The surface covered by the binder is a mostly helical patch of UPF0102 protein A2912_02570, from Candidatus Buchananbacteria. It is rich in aromatic side chains and bordered by a loop and a strand. The binder is a nanobody of 124 residues, and both chains are numbered sequentially as shown. Nothing here was made or assayed, and all structures and binding effects are predictions.

Target sequence: MDRLSLGKIGEKYARHYLWWRGYKILTANYRKRFGEVDLICKKGRTVVFVEVKTRRGLAAGWPEEAVTPEKLEKIMAAGLSYLAESRRRSDWRIDVLSILVNDQNQPIEIKHFKDVN

Starting nanobody: QVQLVESGGGLVQAGGSLRLSCAASERTLEDYAMGWFRQAPGKEREFVAAIGWIKFLTDYADSVKGRFTISRDNNKNTISLQMNSLKPEDTAVYYCAAQRPSGSPRDPEYYEHWGQGTQVTVSS

Predicted starting complex, target first:
């Protein structure tokens, strides 16, 4: 794991968690000049824009303000652009997936905050 | 190539317990989700339990919830199924299986590697 960035490790765990929970991954690292979405997935008929946050060390309270209103707007703008480009007319929401890893980059906790927008 | 070998099956009276074990030979199970399935004579293979390679992600068939516990030890490259409060309807050949995540953990068609099976017989 020394060769993977913390962001790549977090994305790997997020993909596995979301797959386990019945989400279908549509794309990753969808970027526009005005915003970015870490993972775009689908649960049933809803498209879900997922912000992935990964931290190393002991869990010491998850910052609920980690996704500011400004960040949510950027995620939404990028996610809606994805829907337009892919010609999808789906309901959507924004979720945050917080992943805590130990010093060996093994996942020790995953918190899934749904519909944060 | 992943090869899976089950052990721990046998004959037990109703209400008893067994612990099944599944060892992967010569390869790490990193990136694999693992499952236990069972097949009774004349019946289709059915889902029992699954565990992600993130080991706190577990799932159970309704018929075994609260009685069976799946676990994995990546250092020993093994998966276990602790079976308590066994019933005659639990009698089956139990199979360990592995998939790289591609479809439902409950669906045997997505599992690419299978063990030979171990017989569990629960007498009344």
């Amino acid at each position: 794991m020394d060769r993977l960035s913390l962001g790549k490790i977090g994305e790997k765990y997020a993909r596995h968690y979301l797959w386990w929970r019945g989400y279908k991954i549509l794309t990753a690292n969808y970027r526009k000049r005005f915003g970015e979405v870490d993972l775009i997935c689908k649960k049933g008929r809803t498209v879900v824009f997922v912000e992935v946050k990964t931290r190393r060390g002991l869990a010491a309270g998850w910052p609920e303000e980690a996704v500011t209103p400004e960040k949510l707007e950027k995620i939404m703008a990028a996610g809606l652009s994805y829907l337009a480009e892919s010609r999808r007319r789906s309901d959507w929401r924004i979720d945050v997936l917080s992943i805590l890893v130990n010093d060996q980059n093994q996942p020790i906790e995953i918190k899934h905050f749904k519909d944060v927008n | 190539q992943v090869q899976l070998v089950e052990s721990g099956g046998g004959l037990v009276q109703a209400g008893g317990s067994l612990r099944l074990s599944c060892a992967a030979s010569e390869r790490t199970l990193e990136d694999y989700a693992m499952g236990w399935f069972r097949q009774a004579p004349g019946k289709e293979r059915e889902f029992v339990a699954a565990i992600g390679w993130i080991k706190f992600l577990t799932d159970y068939a309704d018929s075994v919830k609260g009685r069976f516990t799946i676990s994995r030890d990546n250092n020993k490259n093994t998966i276990s199924l602790q079976m308590n409060s066994l019933k005659p309807e639990d009698t089956a050949v139990y199979y360990c299986a592995a998939q790289r995540p591609s479809g439902s953990p409950r669906d045997p068609e997505y599992y690419e590697h299978w063990g030979q099976g171990t017989q569990v017989t629960v007498s009344s």

In the starting model, the binder's CDR1 forms a salt bridge from E30 to target K12. CDR2 lies across target Y13, H16, Y17 and W20 and reaches the stretch from P107 to I110, while CDR3 gathers around target W19. Each round alters the working design, the best binder so far, and is compared with it.

## Round 1: positions 52, 54 and 102

Substituting G to W at position 52, I to H at 54 and S to W at 102 sends computed binding sharply down. No reliable pose emerges. Binder G52 and S102 only grazed the target, whereas I54 rested against target Y13, H16 and P107. Two tryptophans may crowd the interface, or histidine may replace isoleucine poorly. The starting design stays.

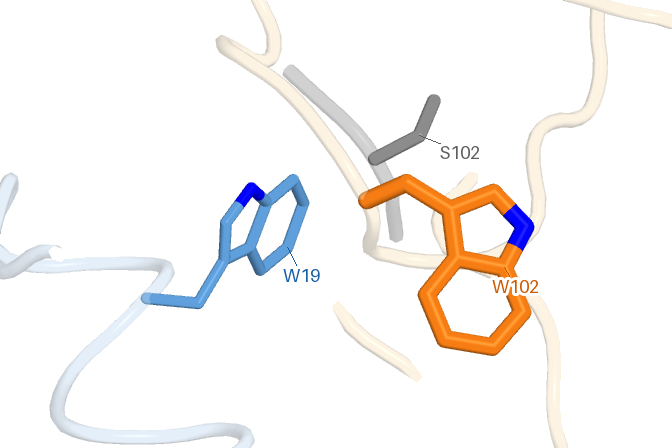
S to W at 102 near target W19, overlaid on the earlier pose, with the old side chain gray, the new one orange and target residues blue. Throughout, dashed lines are the polar contacts of just the one model drawn; the description keeps to bonds found in a majority of the models.

## Round 2: positions 56, 57 and 59

With F to H at position 56, L to N at 57 and D to F at 59, the variant ranks far lower and cannot be placed with confidence. Binder F56 had covered target P107 to I110, and L57 target Y17 and W20. Making both more polar plausibly weakens that packing, though the added phenylalanine may also contribute. None is kept.

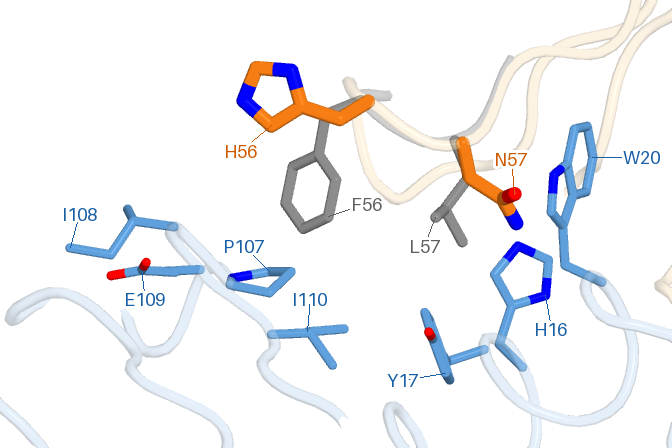
L to N at 57 and F to H at 56, overlaid on the earlier pose near target Y17, W20 and P107 to I110.

## Round 3: positions 52, 55 and 101

The combination of G to L at position 52, K to L at 55 and P to L at 101 outperforms the working design in silico. Where glycine made only glancing contact, binder L52 meets target H16, W19 and W20. L55 replaces a lysine that had no stable partner and nestles among target Y13, H16, Y17, P107 and I110. L101 retains the contact with target W19, adds a backbone hydrogen bond to it and reaches H16.

Binder W53 meanwhile gives up contacts with target K12, Y13 and H16. Burying leucines against aromatic rings probably outweighs that loss, although no single substitution can take the credit. All three carry forward.

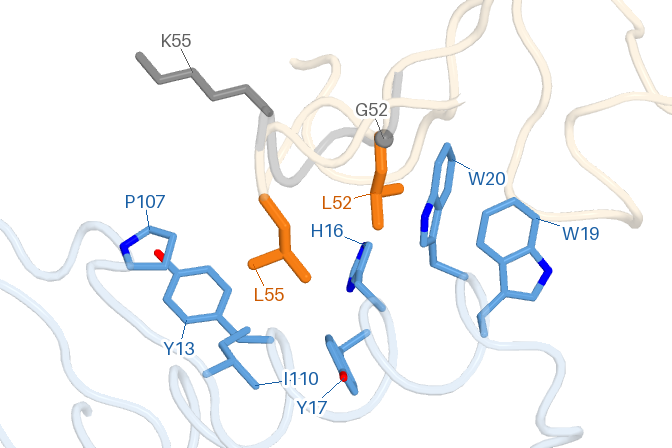
K to L at 55 and G to L at 52 among target Y13, H16, Y17, W19 and W20, with the old binder overlaid on the new pose.

## Round 4: positions 52, 59 and 101

Changing L to A at position 52, D to I at 59 and L to I at 101 scores far below the working design. The pose becomes uncertain. Alanine shortens the reach toward target H16, W19 and W20, isoleucine at 101 branches closer to the backbone, and binder D59 had lain against target W20. Any of these could matter, and all are dropped.

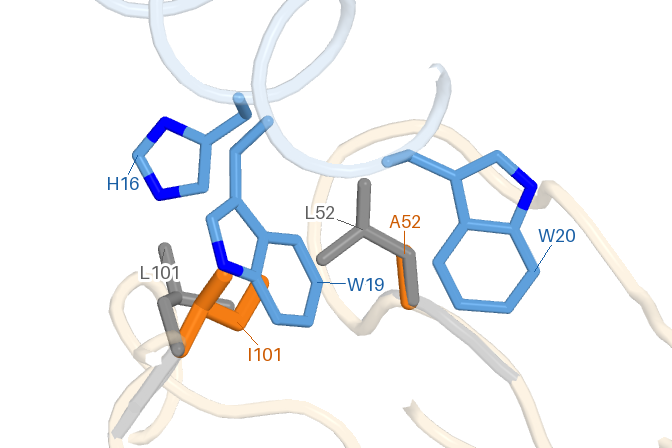
L to I at 101 and L to A at 52, overlaid on the earlier pose near target H16, W19 and W20.

## Round 5: position 105

A single substitution, P to Y at position 105, makes computed binding go up. Both side chains contact target W20, but tyrosine offers a broader, aromatic face and frees the backbone from proline's ring. Binder G103 gains a backbone hydrogen bond to target W19, and binder D31 trades a hydrogen bond to target H16 for a salt bridge with K12. The benefit may therefore include a small resettling of the interface. Y105 joins the working design.

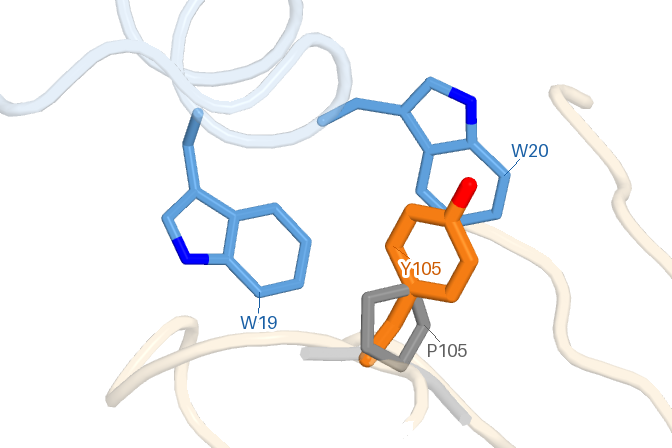
P to Y at 105 beside target W19 and W20.

## Round 6: positions 52, 55 and 105

After L to G at position 52, L to G at 55 and Y to P at 105, the variant underperforms heavily in silico. It has no dependable pose. The substitutions strip two side chains from the target's aromatic patch and remove the tyrosine beside target W20, so lost packing is a likely cause. The working design is unchanged.

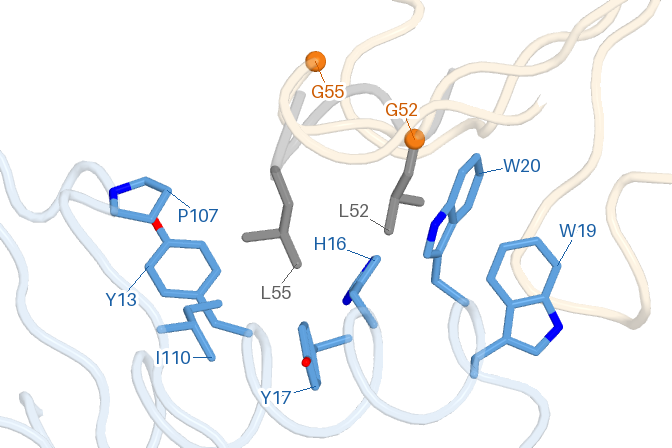
L to G at 55 and at 52, overlaid on the earlier pose near target Y13, H16, Y17, W19 and W20.

## Round 7: positions 55, 102 and 108

Substituting L to G at position 55, S to R at 102 and P to E at 108 ranks far lower. Binder G55 merely brushes target P107, leaving the rest of leucine's site vacant. Position 102 remains marginal and 108 has no lasting target contact. Binder A50 and D59 also lose target W20, and E30 its backbone hydrogen bond to target H16. The glycine is the likeliest cause, though not isolated, and the variant is discarded.

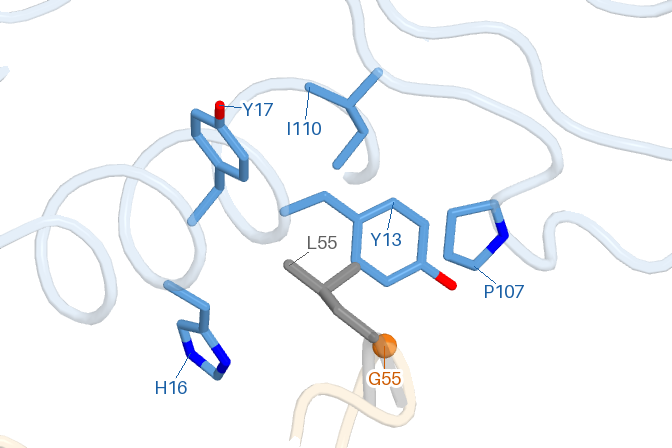
L to G at 55 beside target Y13, H16, Y17, P107 and I110.

## Round 8: positions 52, 55 and 105

With L to G at position 52, L to P at 55 and Y to I at 105, computed binding stays about level. Binder G52 and P55 scarcely reach the target, but I105 contacts both target W19 and W20, and binder W53 settles against target I9, K12 and Y13. These gains may offset the lost packing, so the two leucines are not indispensable in every setting. The working design is retained.

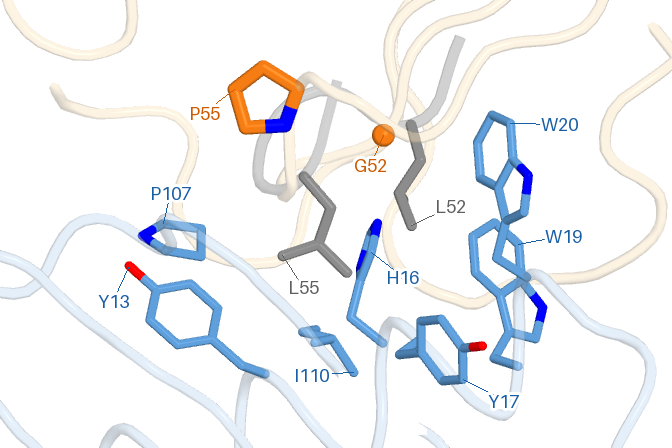
L to P at 55 and L to G at 52 near target Y13, H16, Y17, W19, W20 and P107.

## Round 9: positions 55, 58 and 102

The substitutions L to E at position 55, T to K at 58 and S to R at 102 drive computed binding steeply down. No convincing pose remains. Binder positions 58 and 102 were peripheral, so suspicion falls mainly on the glutamate, which brings charge to a largely nonpolar target site. None carries forward.

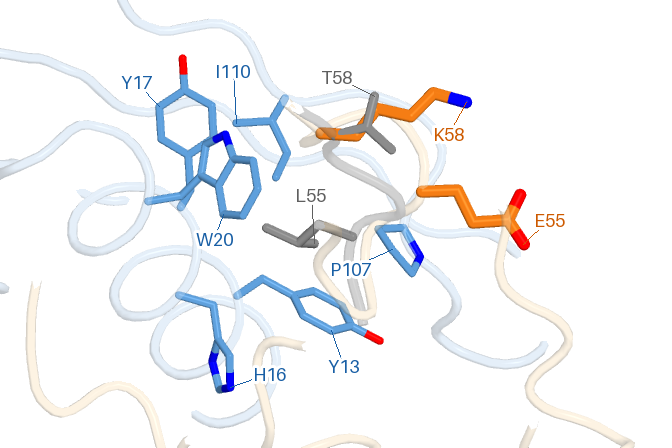
L to E at 55 and T to K at 58, overlaid on the earlier pose near target Y13, Y17, W20 and I110.

## Round 10: positions 33, 103 and 105

A variant with A to K at position 33, G to L at 103 and Y to D at 105 scores far below the working design. Its placement is unresolved. Binder A33 lay against target W19, G103 hydrogen-bonded to it through the backbone, and Y105 covered target W20. Added bulk and charge around these rings probably disrupt the fit, and the variant is set aside.

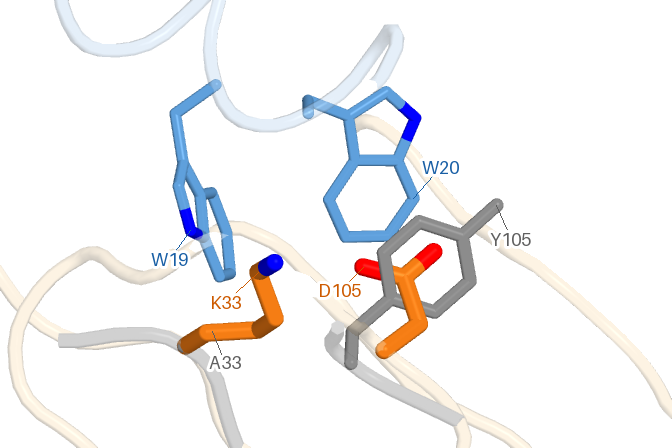
Y to D at 105 and A to K at 33, overlaid on the earlier pose near target W19 and W20.

## Round 11: positions 51, 58 and 59

Changing I to L at position 51, T to I at 58 and D to P at 59 ranks far lower, without a trustworthy pose. Of these binder residues, only D59 had substantial contact, with target W20. The contacts explain little here, though proline might distort the strand flanking the CDR2 loop. The working design stands.

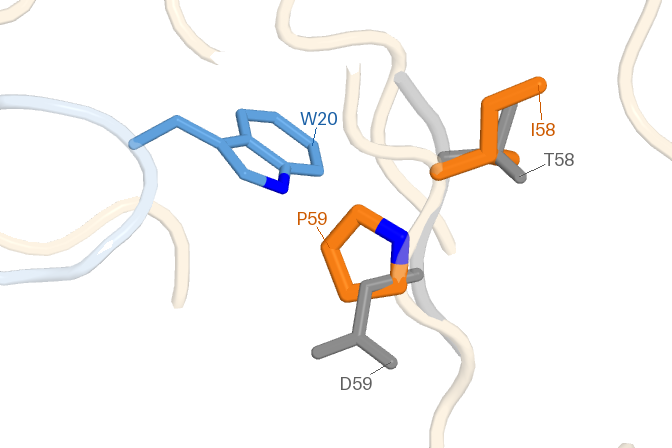
T to I at 58 and D to P at 59, overlaid on the earlier pose near target W20.

## Round 12: positions 55, 105 and 108

With L to K at position 55, Y to P at 105 and P to E at 108, the binder underperforms by a wide margin in silico. No pose is well supported. The first two restore starting residues, removing leucine's packing and tyrosine's face against target W20, which may account for the drop. Binder P108 had no stable target partner. All three are dropped.

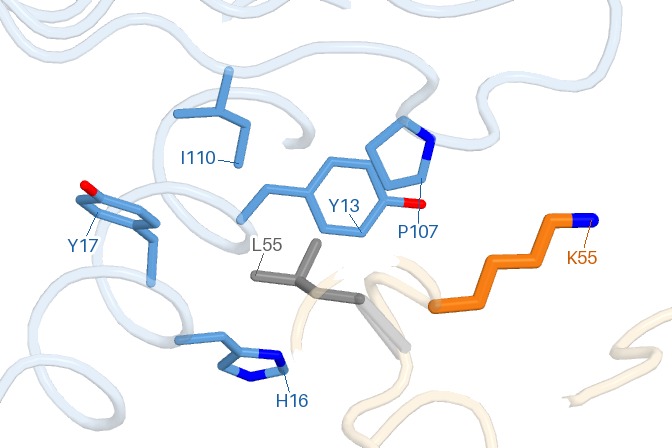
L to K at 55 beside target Y13, H16, Y17, P107 and I110.

## Round 13: position 55

On its own, L to D at position 55 makes computed binding go far down. This one substitution is enough to lose a well-defined pose. A short, charged side chain would have to shed water to sit among target Y13, Y17, P107 and I110, probably with little in return. L55 stays.

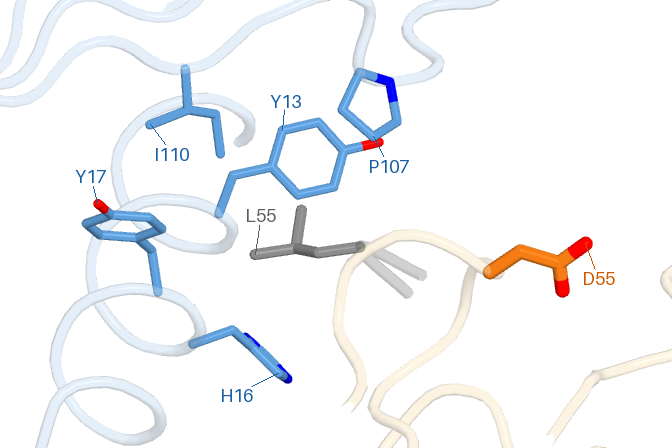
L to D at 55, overlaid on the earlier pose near target Y13, H16, Y17, P107 and I110.

## Round 14: positions 56, 99 and 102

Together, F to G at position 56, Q to M at 99 and S to R at 102 score above the working design. Binder F56 by now has no persistent target contact, and glycine makes none either. M99 lies against target W19 as glutamine did, but its nonpolar, flexible chain may suit the ring better. R102 only skims that tryptophan.

Binder L57 gains target Y17 and D31 switches from target K12 back to H16, while D59 loses target W20 and L101 its hydrogen bond. The contacts single out no cause, and all three substitutions carry forward.

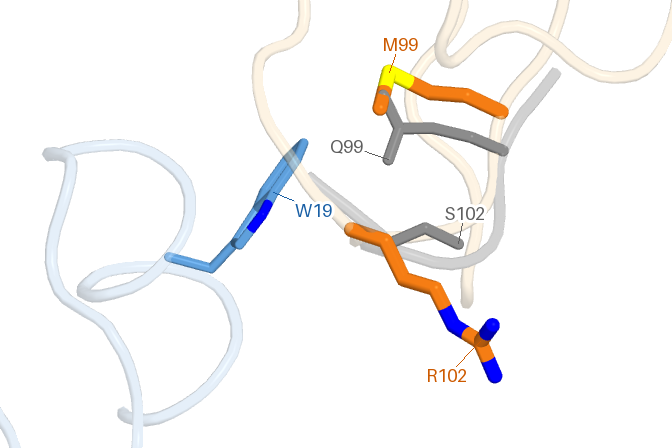
Q to M at 99 and S to R at 102 beside target W19.

## Round 15: positions 55, 102 and 105

Substituting L to I at position 55, R to S at 102 and Y to L at 105 ranks far lower. Binder I55 keeps most of leucine's partners but misses target P107, and L105 touches target W20 without the W19 contact that tyrosine now makes. Position 102 stays peripheral. Side-chain shape may matter, though such modest contact changes do not fully explain the drop. The variant is not kept.

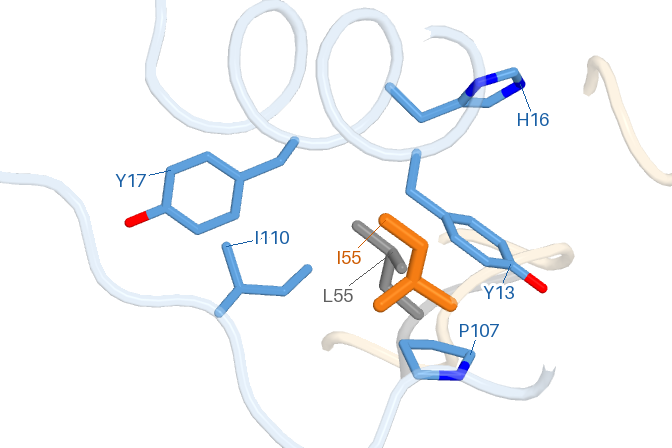
L to I at 55 beside target Y13, H16, Y17, P107 and I110.

## What the predictions favor

The best design comes from round 14. It carries L52, L55, G56, M99, L101, R102 and Y105, ranks far higher than the start and has a confidently predicted interface.

Final nanobody: QVQLVESGGGLVQAGGSLRLSCAASERTLEDYAMGWFRQAPGKEREFVAAILWILGLTDYADSVKGRFTISRDNNKNTISLQMNSLKPEDTAVYYCAAMRLRGSYRDPEYYEHWGQGTQVTVSS

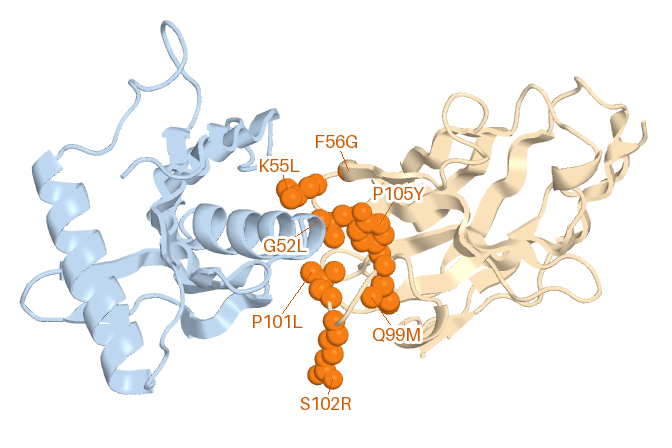
The final complex, with the target pale blue, the binder pale orange and side chains that differ from the start as orange spheres.

The predictions favor nonpolar coverage of the target's aromatic helix. Binder L55 fills the site formed by target Y13, H16, Y17, P107 and I110, with I54 and L57 alongside, and L52 spans target H16, W19 and W20. Binder A33, M99 and L101 surround target W19, G103 hydrogen-bonds to it through the backbone, and Y105 covers both tryptophans. At the edge, binder E30 pairs with target K12 and D31 with H16.

The best-isolated preferences are tyrosine over proline at binder position 105 and leucine over aspartate at 55. Grouped substitutions further suggest avoiding other charges at 55 and added bulk or charge at 33 and 103. Trimming 52 and 55 holds computed binding level only where other contacts appear to compensate. Positions 56 and 102 contribute little direct contact in the final model and can accommodate glycine and arginine, respectively.